# Side-chain chemistry at the interface of a minibinder and a PaaI family thioesterase

The starting design is a helical minibinder of 90 residues, set against a PaaI family thioesterase from an Alphaproteobacteria bacterium. All structures and outcomes described here are computed, so they predict binding and do not measure it.

Target sequence: MSVFEGADFFAFATRFVEAIPHVKELGISVVTAAPGTAVIKLPYREDLIGNPDTGVLHGGVITTLIDTVCGFAAFSDVGDGFALATLDLRIDYLKPATPKLDLLAEGHTYKITKNIVFVRATAYHSDPQDPIANCVCTFMRGTKGVEFVNSASKMNSQS

Starting binder sequence: HGFDSFEDMREFMELFIAAFAPPEKREEVREAVDEVVYREFEEALRALFESLGPEERARLVFELLGALMRAIKNGEDPREVLREFMRALQ

Here is the predicted structure of the unmutated complex.
Amino acid sequence: MSVFEGADFFAFATRFVEAIPHVKELGISVVTAAPGTAVIKLPYREDLIGNPDTGVLHGGVITTLIDTVCGFAAFSDVGDGFALATLDLRIDYLKPATPKLDLLAEGHTYKITKNIVFVRATAYHSDPQDPIANCVCTFMRGTKGVEFVNSASKMNSQS
Amino acid sequence: HGFDSFEDMREFMELFIAAFAPPEKREEVREAVDEVVYREFEEALRALFESLGPEERARLVFELLGALMRAIKNGEDPREVLREFMRALQ
């Protein structure tokens, strides 16, 4: 990997995350990125608290962070004309996130077949060996892209 | 807020080309995008893009990048891949 390619890849990854309207609204940013892998960050925000008595984040926020990093990891490794359509997302919540701390998610593509991309991810504060959640995720490859294009074409022809 | 203008797609595609295209192919892919997307099919694609909400715009852009990625990885002619994509939109 060249230094020049690494910087270009990070710029692409940053814009990729920002291109997802829901994700950008949450303030998610990229920490590191390479083909098939990324680390992204959600800054702690009091308006995302699920339990106001403890300050613990809403579980849906963690799910969104994990799905985002997995989608990027899958796209950046394969990228062969698909919408990022999650087939399956399994999250093992190991402990609640600590209030007032930023949340990180690290995703890695670990298997690519003809039709499916397999991604593994963890959510953590500072040490990925002390995770808040572990995740396995699968994505449909290729066929969903053609379906979107056909759908968009159909909508364009309606009047 | 994803893609506010049709020109925002161009910026994102430039970042994609820089990140994923081998250096020796970048100019060819860039020229194909300019020729097909921003000249040959510009009016139709712009009209579609402007008719879409933010989520549909993002999906359209990501599908377009997917077509480009296929051309890059498979050594296919990026003009032909992009024309196929554009015709499928009609």

The binder rests mainly on its first and third helices. In helix 1, Phe12, Leu15, Phe16, Ala19 and Phe20 cover a largely aromatic patch built around the target's Phe9, Phe12, Phe16 and Phe75. Helix 3 borders that patch and continues along the target's loop from Asp77 to Gly81 and the strand that follows. Leu89, in binder helix 4, reaches the target's Val149 and Ser153.

Mutations always refer to the binder. Each design is made from, and compared with, the parent sequence, meaning the best one found up to that point.

## The contact faces of helices 1 and 3

The first design combines Leu60His and Glu63Tyr in helix 3, and the modelled interaction is essentially unchanged. Leu60 has no lasting contact with the target, and histidine only grazes its Ser153. Glu63 lies against the target's Phe82, Ala83 and Gly145 and hydrogen-bonds to the Ala83 backbone, whereas tyrosine rests on the target's Val149. The exchange appears to be an even one, and the parent is kept.

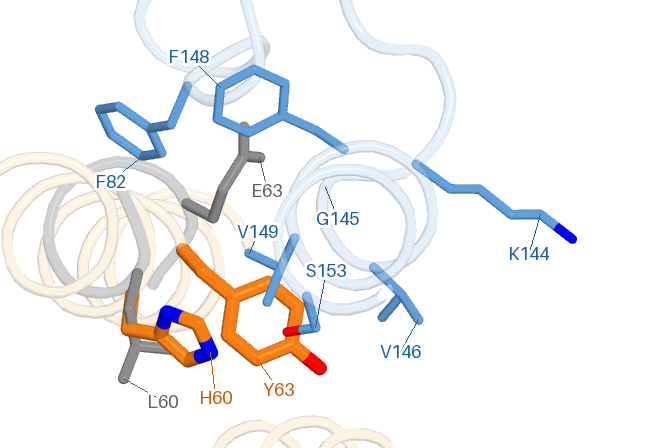
Glu63Tyr and Leu60His near target Phe82, Gly145, Val149 and Ser153, with old side chains gray, new ones orange and target residues blue. In every panel, a dashed line is a polar contact in that particular model; the text goes by what most predictions agree on, which may be fewer bonds.

With Phe20Ile in helix 1, the modelled interaction gets weaker. Phenylalanine packs against the target's Phe9, Phe12 and Ser76, while isoleucine holds no steady contact, and a new one between binder Glu55 and target Pro21 does not compensate. Both side chains are hydrophobic, so the site probably needs the reach and flat face of the ring. Phe20 stays.

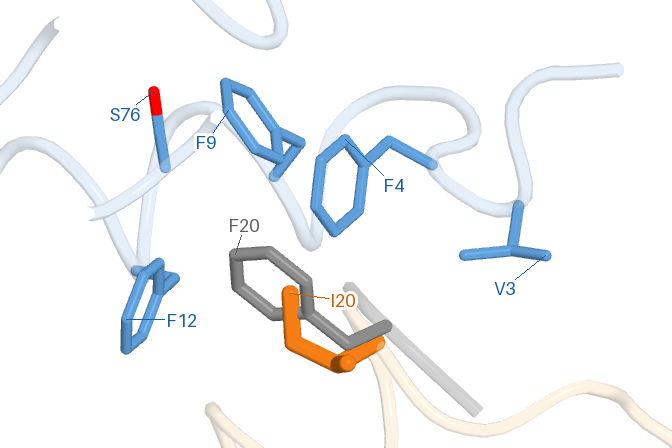
Phe20Ile beside target Phe4, Phe9, Phe12 and Ser76.

Ala18Glu, Gly66Ser and Arg70Glu together weaken the modelled interaction and are discarded. In helix 1, Glu18 still touches the target's Asp8, as alanine does, but brings a like charge close to it. In helix 3, Ser66 trades glycine's backbone hydrogen bond with target Gly81 for a bond to the backbone of target Phe82, and packs against both. Position 70 remains at the fringe of the target's Gly79, and binder Leu65 loses target Phe12. Charge repulsion is a plausible cause, although the three effects cannot be separated.

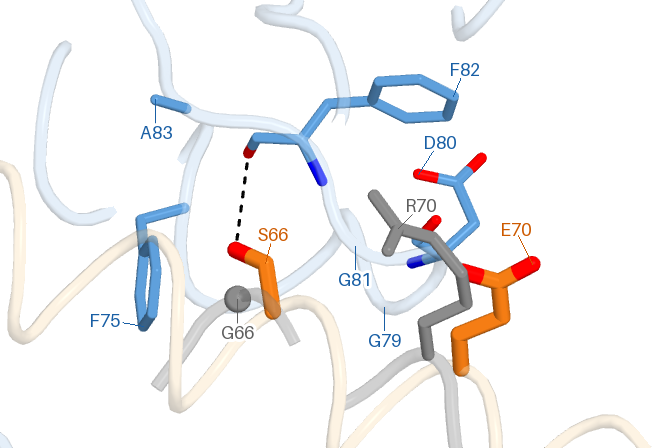
Gly66Ser and Arg70Glu along the target segment from Gly79 to Ala83.

The next design carries Ala58Met, Ala67Arg and Met69Lys, all in helix 3, and the modelled interaction gets stronger. The two alanines hardly reach the target, but Met58 packs against its Ile20 and Arg67 against its Phe82. Lys69 preserves methionine's contact with target Gly79 and adds a hydrogen bond to the backbone of target Phe75. Longer side chains seem to close gaps, and lysine offers an amino group suited to backbone carbonyls. The gain belongs to the set, and all three enter the parent sequence.

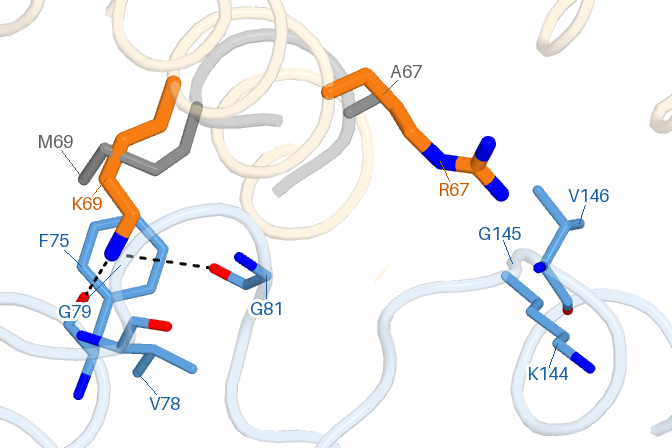
Met69Lys and Ala67Arg with target Phe75, Gly79, Gly81 and Lys144.

## Around the target's Arg15 and aromatic patch

Combining Phe3Thr, Glu11Lys and Phe62Pro makes the modelled interaction far weaker, and the binder can no longer be placed with confidence. In the parent, which is retained, Phe3 of the N-terminal loop lies on target Ala19, Glu11 of helix 1 brushes target Arg15, and Phe62 of helix 3 packs against target Phe16. Threonine offers less nonpolar surface, lysine puts a positive charge near an arginine, and proline tends to disrupt a helix. Any of these could contribute.

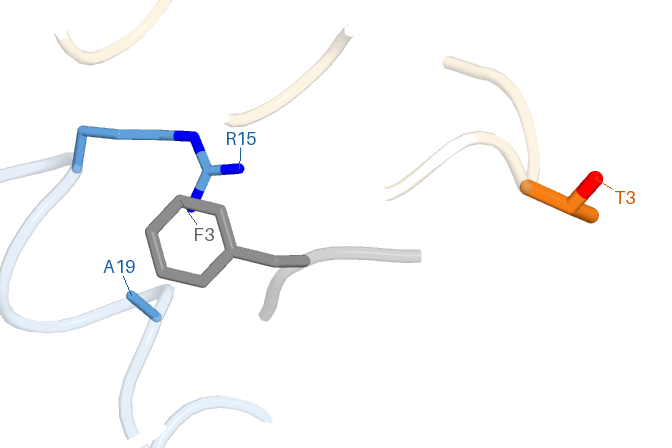
Phe3Thr near target Arg15 and Ala19, with the variant laid onto the earlier design's pose.

Phe12Tyr with Arg70Lys gives a much weaker modelled interaction, and neither is adopted. The binder's Phe12 sits against the target's Phe12, Arg15 and Phe16, but tyrosine leaves the aromatic rings and lies on target Arg15 and Ala19. Binder Gly2 also loses its backbone hydrogen bond to that arginine. Against these losses, binder Glu11 gains a salt bridge to it, and Lys70 engages target Gly79 and Asp80 more closely than Arg70 does. The likeliest reading is that a hydroxyl fits poorly among the rings, though it is not tested alone.

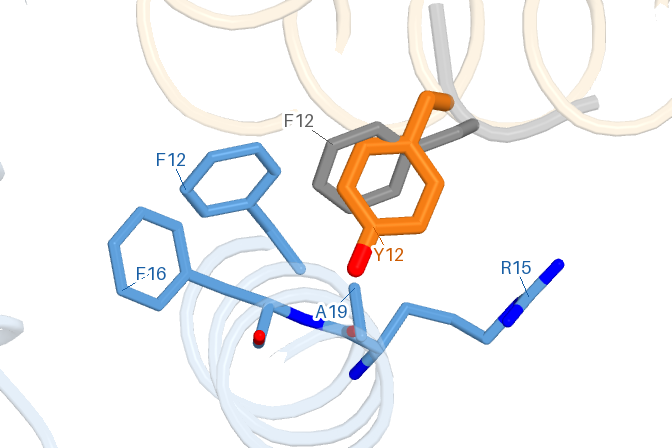
Phe12Tyr with target Phe12, Arg15, Phe16 and Ala19.

When Phe62Leu and Leu65Ala are introduced in helix 3, the modelled interaction strengthens. Leu62 keeps the contact with target Phe16 and adds Phe75, while position 65 withdraws from target Phe12 and only skims Phe75. Binder Met58 moves from the target's Ile20 to its Phe16 and Ala19. Target Arg15 forms a salt bridge with binder Glu11 and loses its packing with binder Phe12. The smaller pair may let the helix settle more comfortably against the aromatic patch, and both are carried forward.

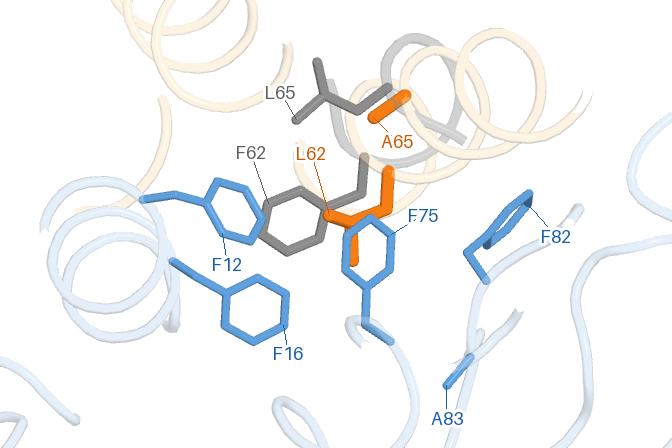
Phe62Leu and Leu65Ala facing target Phe12, Phe16, Phe75 and Phe82.

The modelled interaction weakens sharply with Glu11Leu and Ala65Ser, which yield no reliable binding arrangement and are dropped. Leucine cannot reproduce the salt bridge from Glu11 to target Arg15, and serine brings a polar group to a position bordering target Phe75. Either may be responsible.

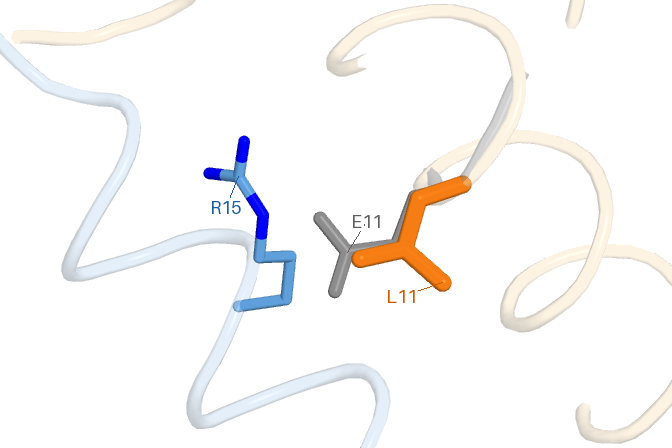
Glu11Leu beside target Arg15, with the variant laid onto the earlier design's pose.

Pro54Arg and Ala65Trp make the modelled interaction far weaker, again without a credible placement, so the parent stands. Both original helix 3 residues make only glancing contact, Pro54 with target Pro21 and Ala65 with target Phe75. Such light contact need not mean there is space to fill. Tryptophan may be too bulky here, though the loss of proline could also alter the helix.

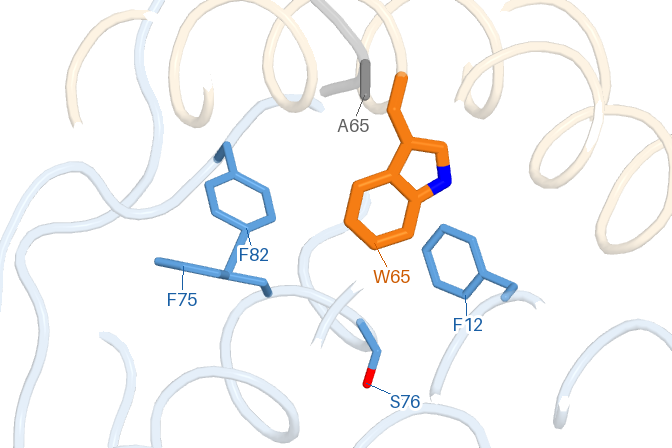
Ala65Trp among target Phe12, Phe75, Ser76 and Phe82.

A design bearing Phe12His, Lys73Asp and Leu89Glu is set aside because its modelled interaction is much weaker, with no dependable position on the target. In the parent, binder Phe12 packs against target Phe12 and Phe16, Lys73 against target Gly79, and Leu89 against target Val149. The mutations make two hydrophobic contacts polar and put an acid beside a loop containing the target's Asp77 and Asp80. Each is a reasonable suspect.

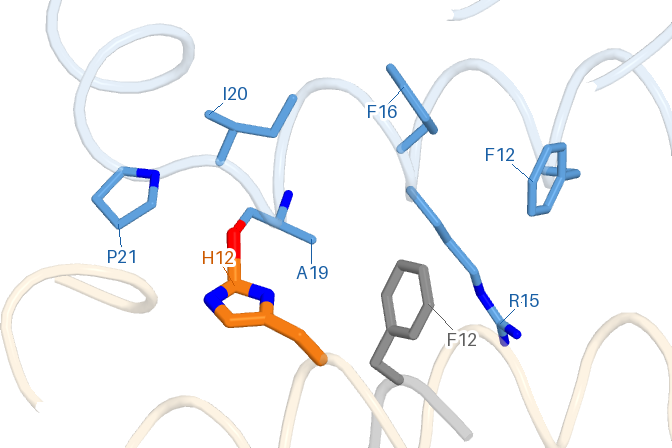
Phe12His with target Phe12, Arg15, Phe16 and Ala19.

## Helix 3 against the target strand, and the flanking contacts

Glu63Gly, made alone, strengthens the modelled interaction and becomes part of the parent sequence. Glutamate packs against the target's Phe82, Gly145 and Phe148, while glycine scarcely touches its Phe82, Leu84 and Gly145. The binder, however, shifts. Its Lys69 gains a hydrogen bond to the backbone of target Gly79, its Arg70 reaches target Thr143, and its Phe85 meets target Gly145, although its Met58 loses target Phe16. Removing the side chain apparently permits a better seating of helices 3 and 4, worth more than the direct contacts given up.

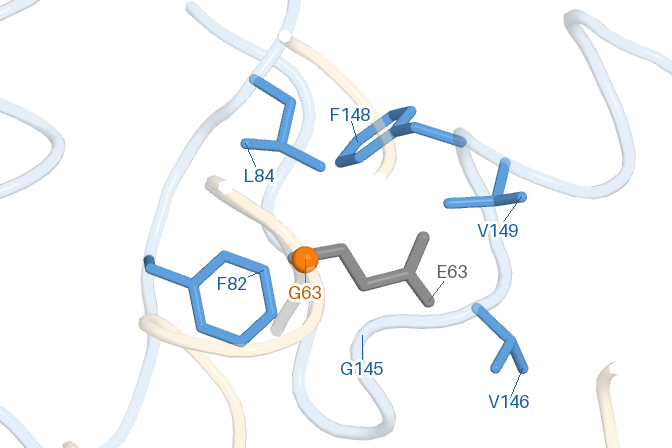
Glu63Gly facing target Phe82, Leu84, Gly145 and Phe148.

Ala19Ser, Phe20Ile and Leu62Phe leave the modelled interaction far weaker and are not kept. Ser19 retains alanine's packing on target Phe9 and Phe12 and adds a hydrogen bond to the backbone of target Asp8. Ile20 again loses the contacts of the phenylalanine. Phe62 keeps target Phe16 but exchanges Phe75 and Leu84 for Ala19 and Phe82. Binder Lys69 loses its bond to the backbone of target Asp77, and binder Leu89 leaves target Val146. Since Phe20Ile is unfavorable alone, it probably explains part of the decline.

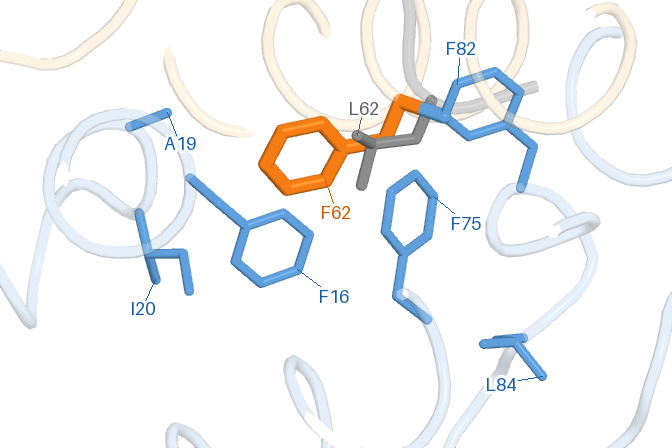
Leu62Phe among target Phe16, Ala19, Phe75, Phe82 and Leu84.

Gly63Gln produces a weaker modelled interaction, so glycine remains. Glutamine makes the fuller contact, packing against target Leu84 and Phe148. Yet binder Lys69 loses its bond to the backbone of target Gly79, and binder Phe85 and Leu89 both lose target Val146. With glutamate and tyrosine performing similarly earlier, this suggests that a long side chain here finds local partners while hindering the fit elsewhere.

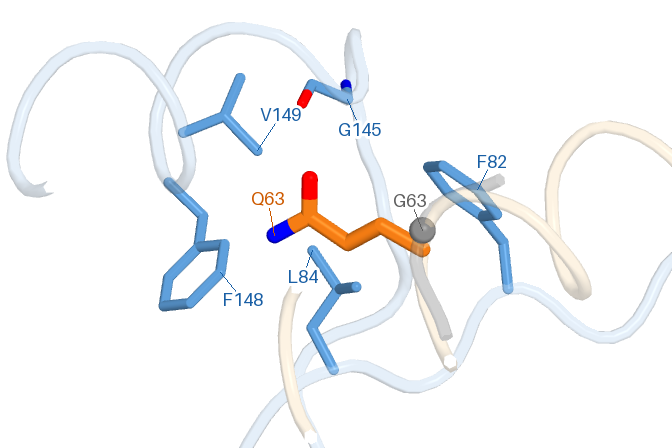
Gly63Gln near target Phe82, Leu84, Phe148 and Val149.

With Arg26Phe, Leu60Asn and Ala65Leu, the modelled interaction becomes much weaker and the placement uncertain, leaving the parent unchanged. Arg26, in helix 2, lies at the edge of target Phe4 and Asp8, Leu60 now packs against target Val149, and Ala65 skims target Phe75. Asparagine would be a poor partner for valine. Leucine is accommodated at position 65 in the starting design, so any crowding it causes would depend on the altered seating. The contacts do not identify a single cause.

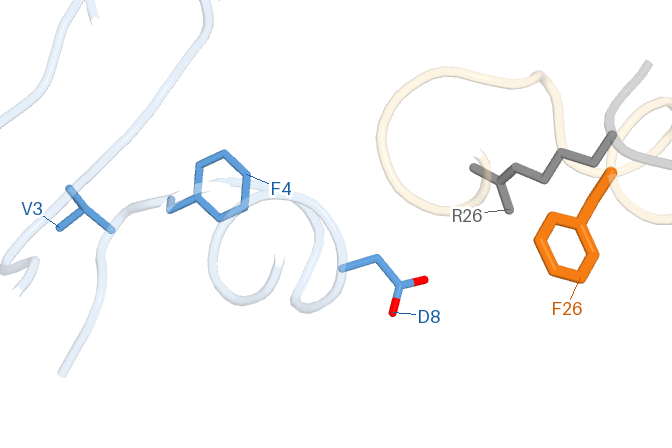
Arg26Phe beside target Val3, Phe4 and Asp8.

Gly2Ile, Phe3Ala and Arg67Gly greatly weaken the modelled interaction and are not retained. Ile2 packs against target Arg15 and Ala19 in place of glycine's backbone hydrogen bond to Arg15, while Ala3 loses phenylalanine's hold on target Ala19. Arg67 bonds to the backbone of target Thr143 and lies along Lys144, whereas Gly67 merely brushes target Phe82. Binder Lys69, Arg70 and Leu89 also lose contacts with target Gly79, Asp80 and Val146, respectively. Trimming side chains here seems to remove support without improving the fit.

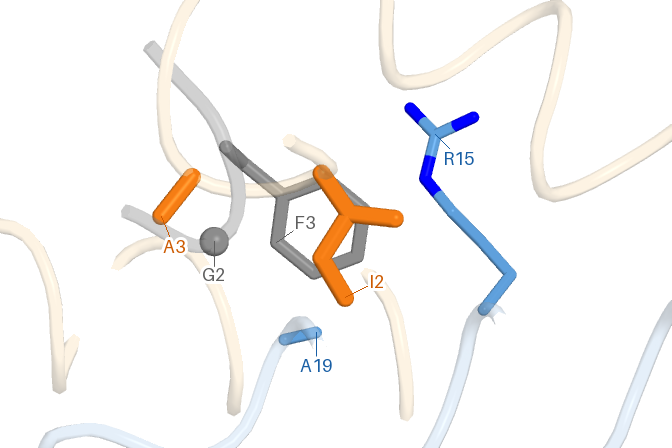
Gly2Ile and Phe3Ala near target Arg15 and Ala19, with the old binder laid onto the new pose.

## The resulting interface

The best design is the one obtained with Glu63Gly. It also carries Ala58Met, Phe62Leu, Leu65Ala, Ala67Arg and Met69Lys, so all of its mutations lie in helix 3. Its modelled interaction is far stronger than that of the starting design, and its interface is predicted with confidence.

Final binder sequence: HGFDSFEDMREFMELFIAAFAPPEKREEVREAVDEVVYREFEEALRALFESLGPEERMRLVLGLAGRLKRAIKNGEDPREVLREFMRALQ

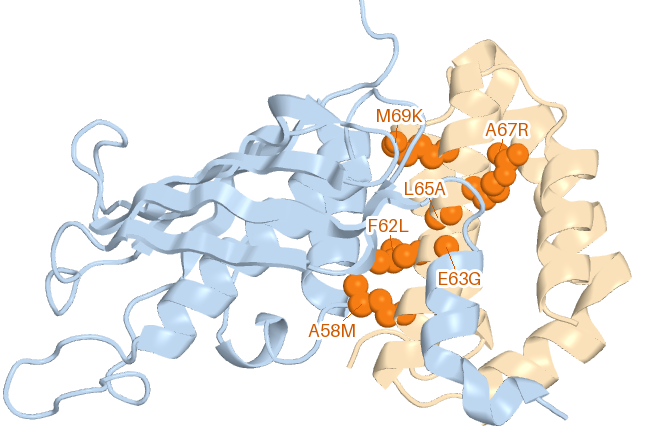
The whole final complex, with the target pale blue, the binder pale orange and side chains that differ from the start as orange spheres.

On the target's aromatic patch, the predictions favor a nonpolar face with phenylalanine at binder positions 12, 16 and 20, supported by Leu15 and Ala19. Around target Arg15 and Ala19, they favor keeping binder Gly2, Phe3 and the salt-bridging Glu11. Helix 3 does best with flexible aliphatic residues at 58 and 62, alanine at 65 and glycine at 63. Long basic side chains at binder positions 67, 69, 70 and 73 suit the exposed backbone and acidic residues of the target's loops, while binder Leu60, Phe85 and Leu89 cover target Val146 and Val149.

The predictions disfavor a branched replacement for the ring at binder position 20 and a long side chain at 63. Less certainly, because these mutations come in groups, they argue against polar rings at 12, polar or very bulky residues at 65, proline within helix 3, and acids facing the target's Asp8 or its Asp77 to Gly81 loop.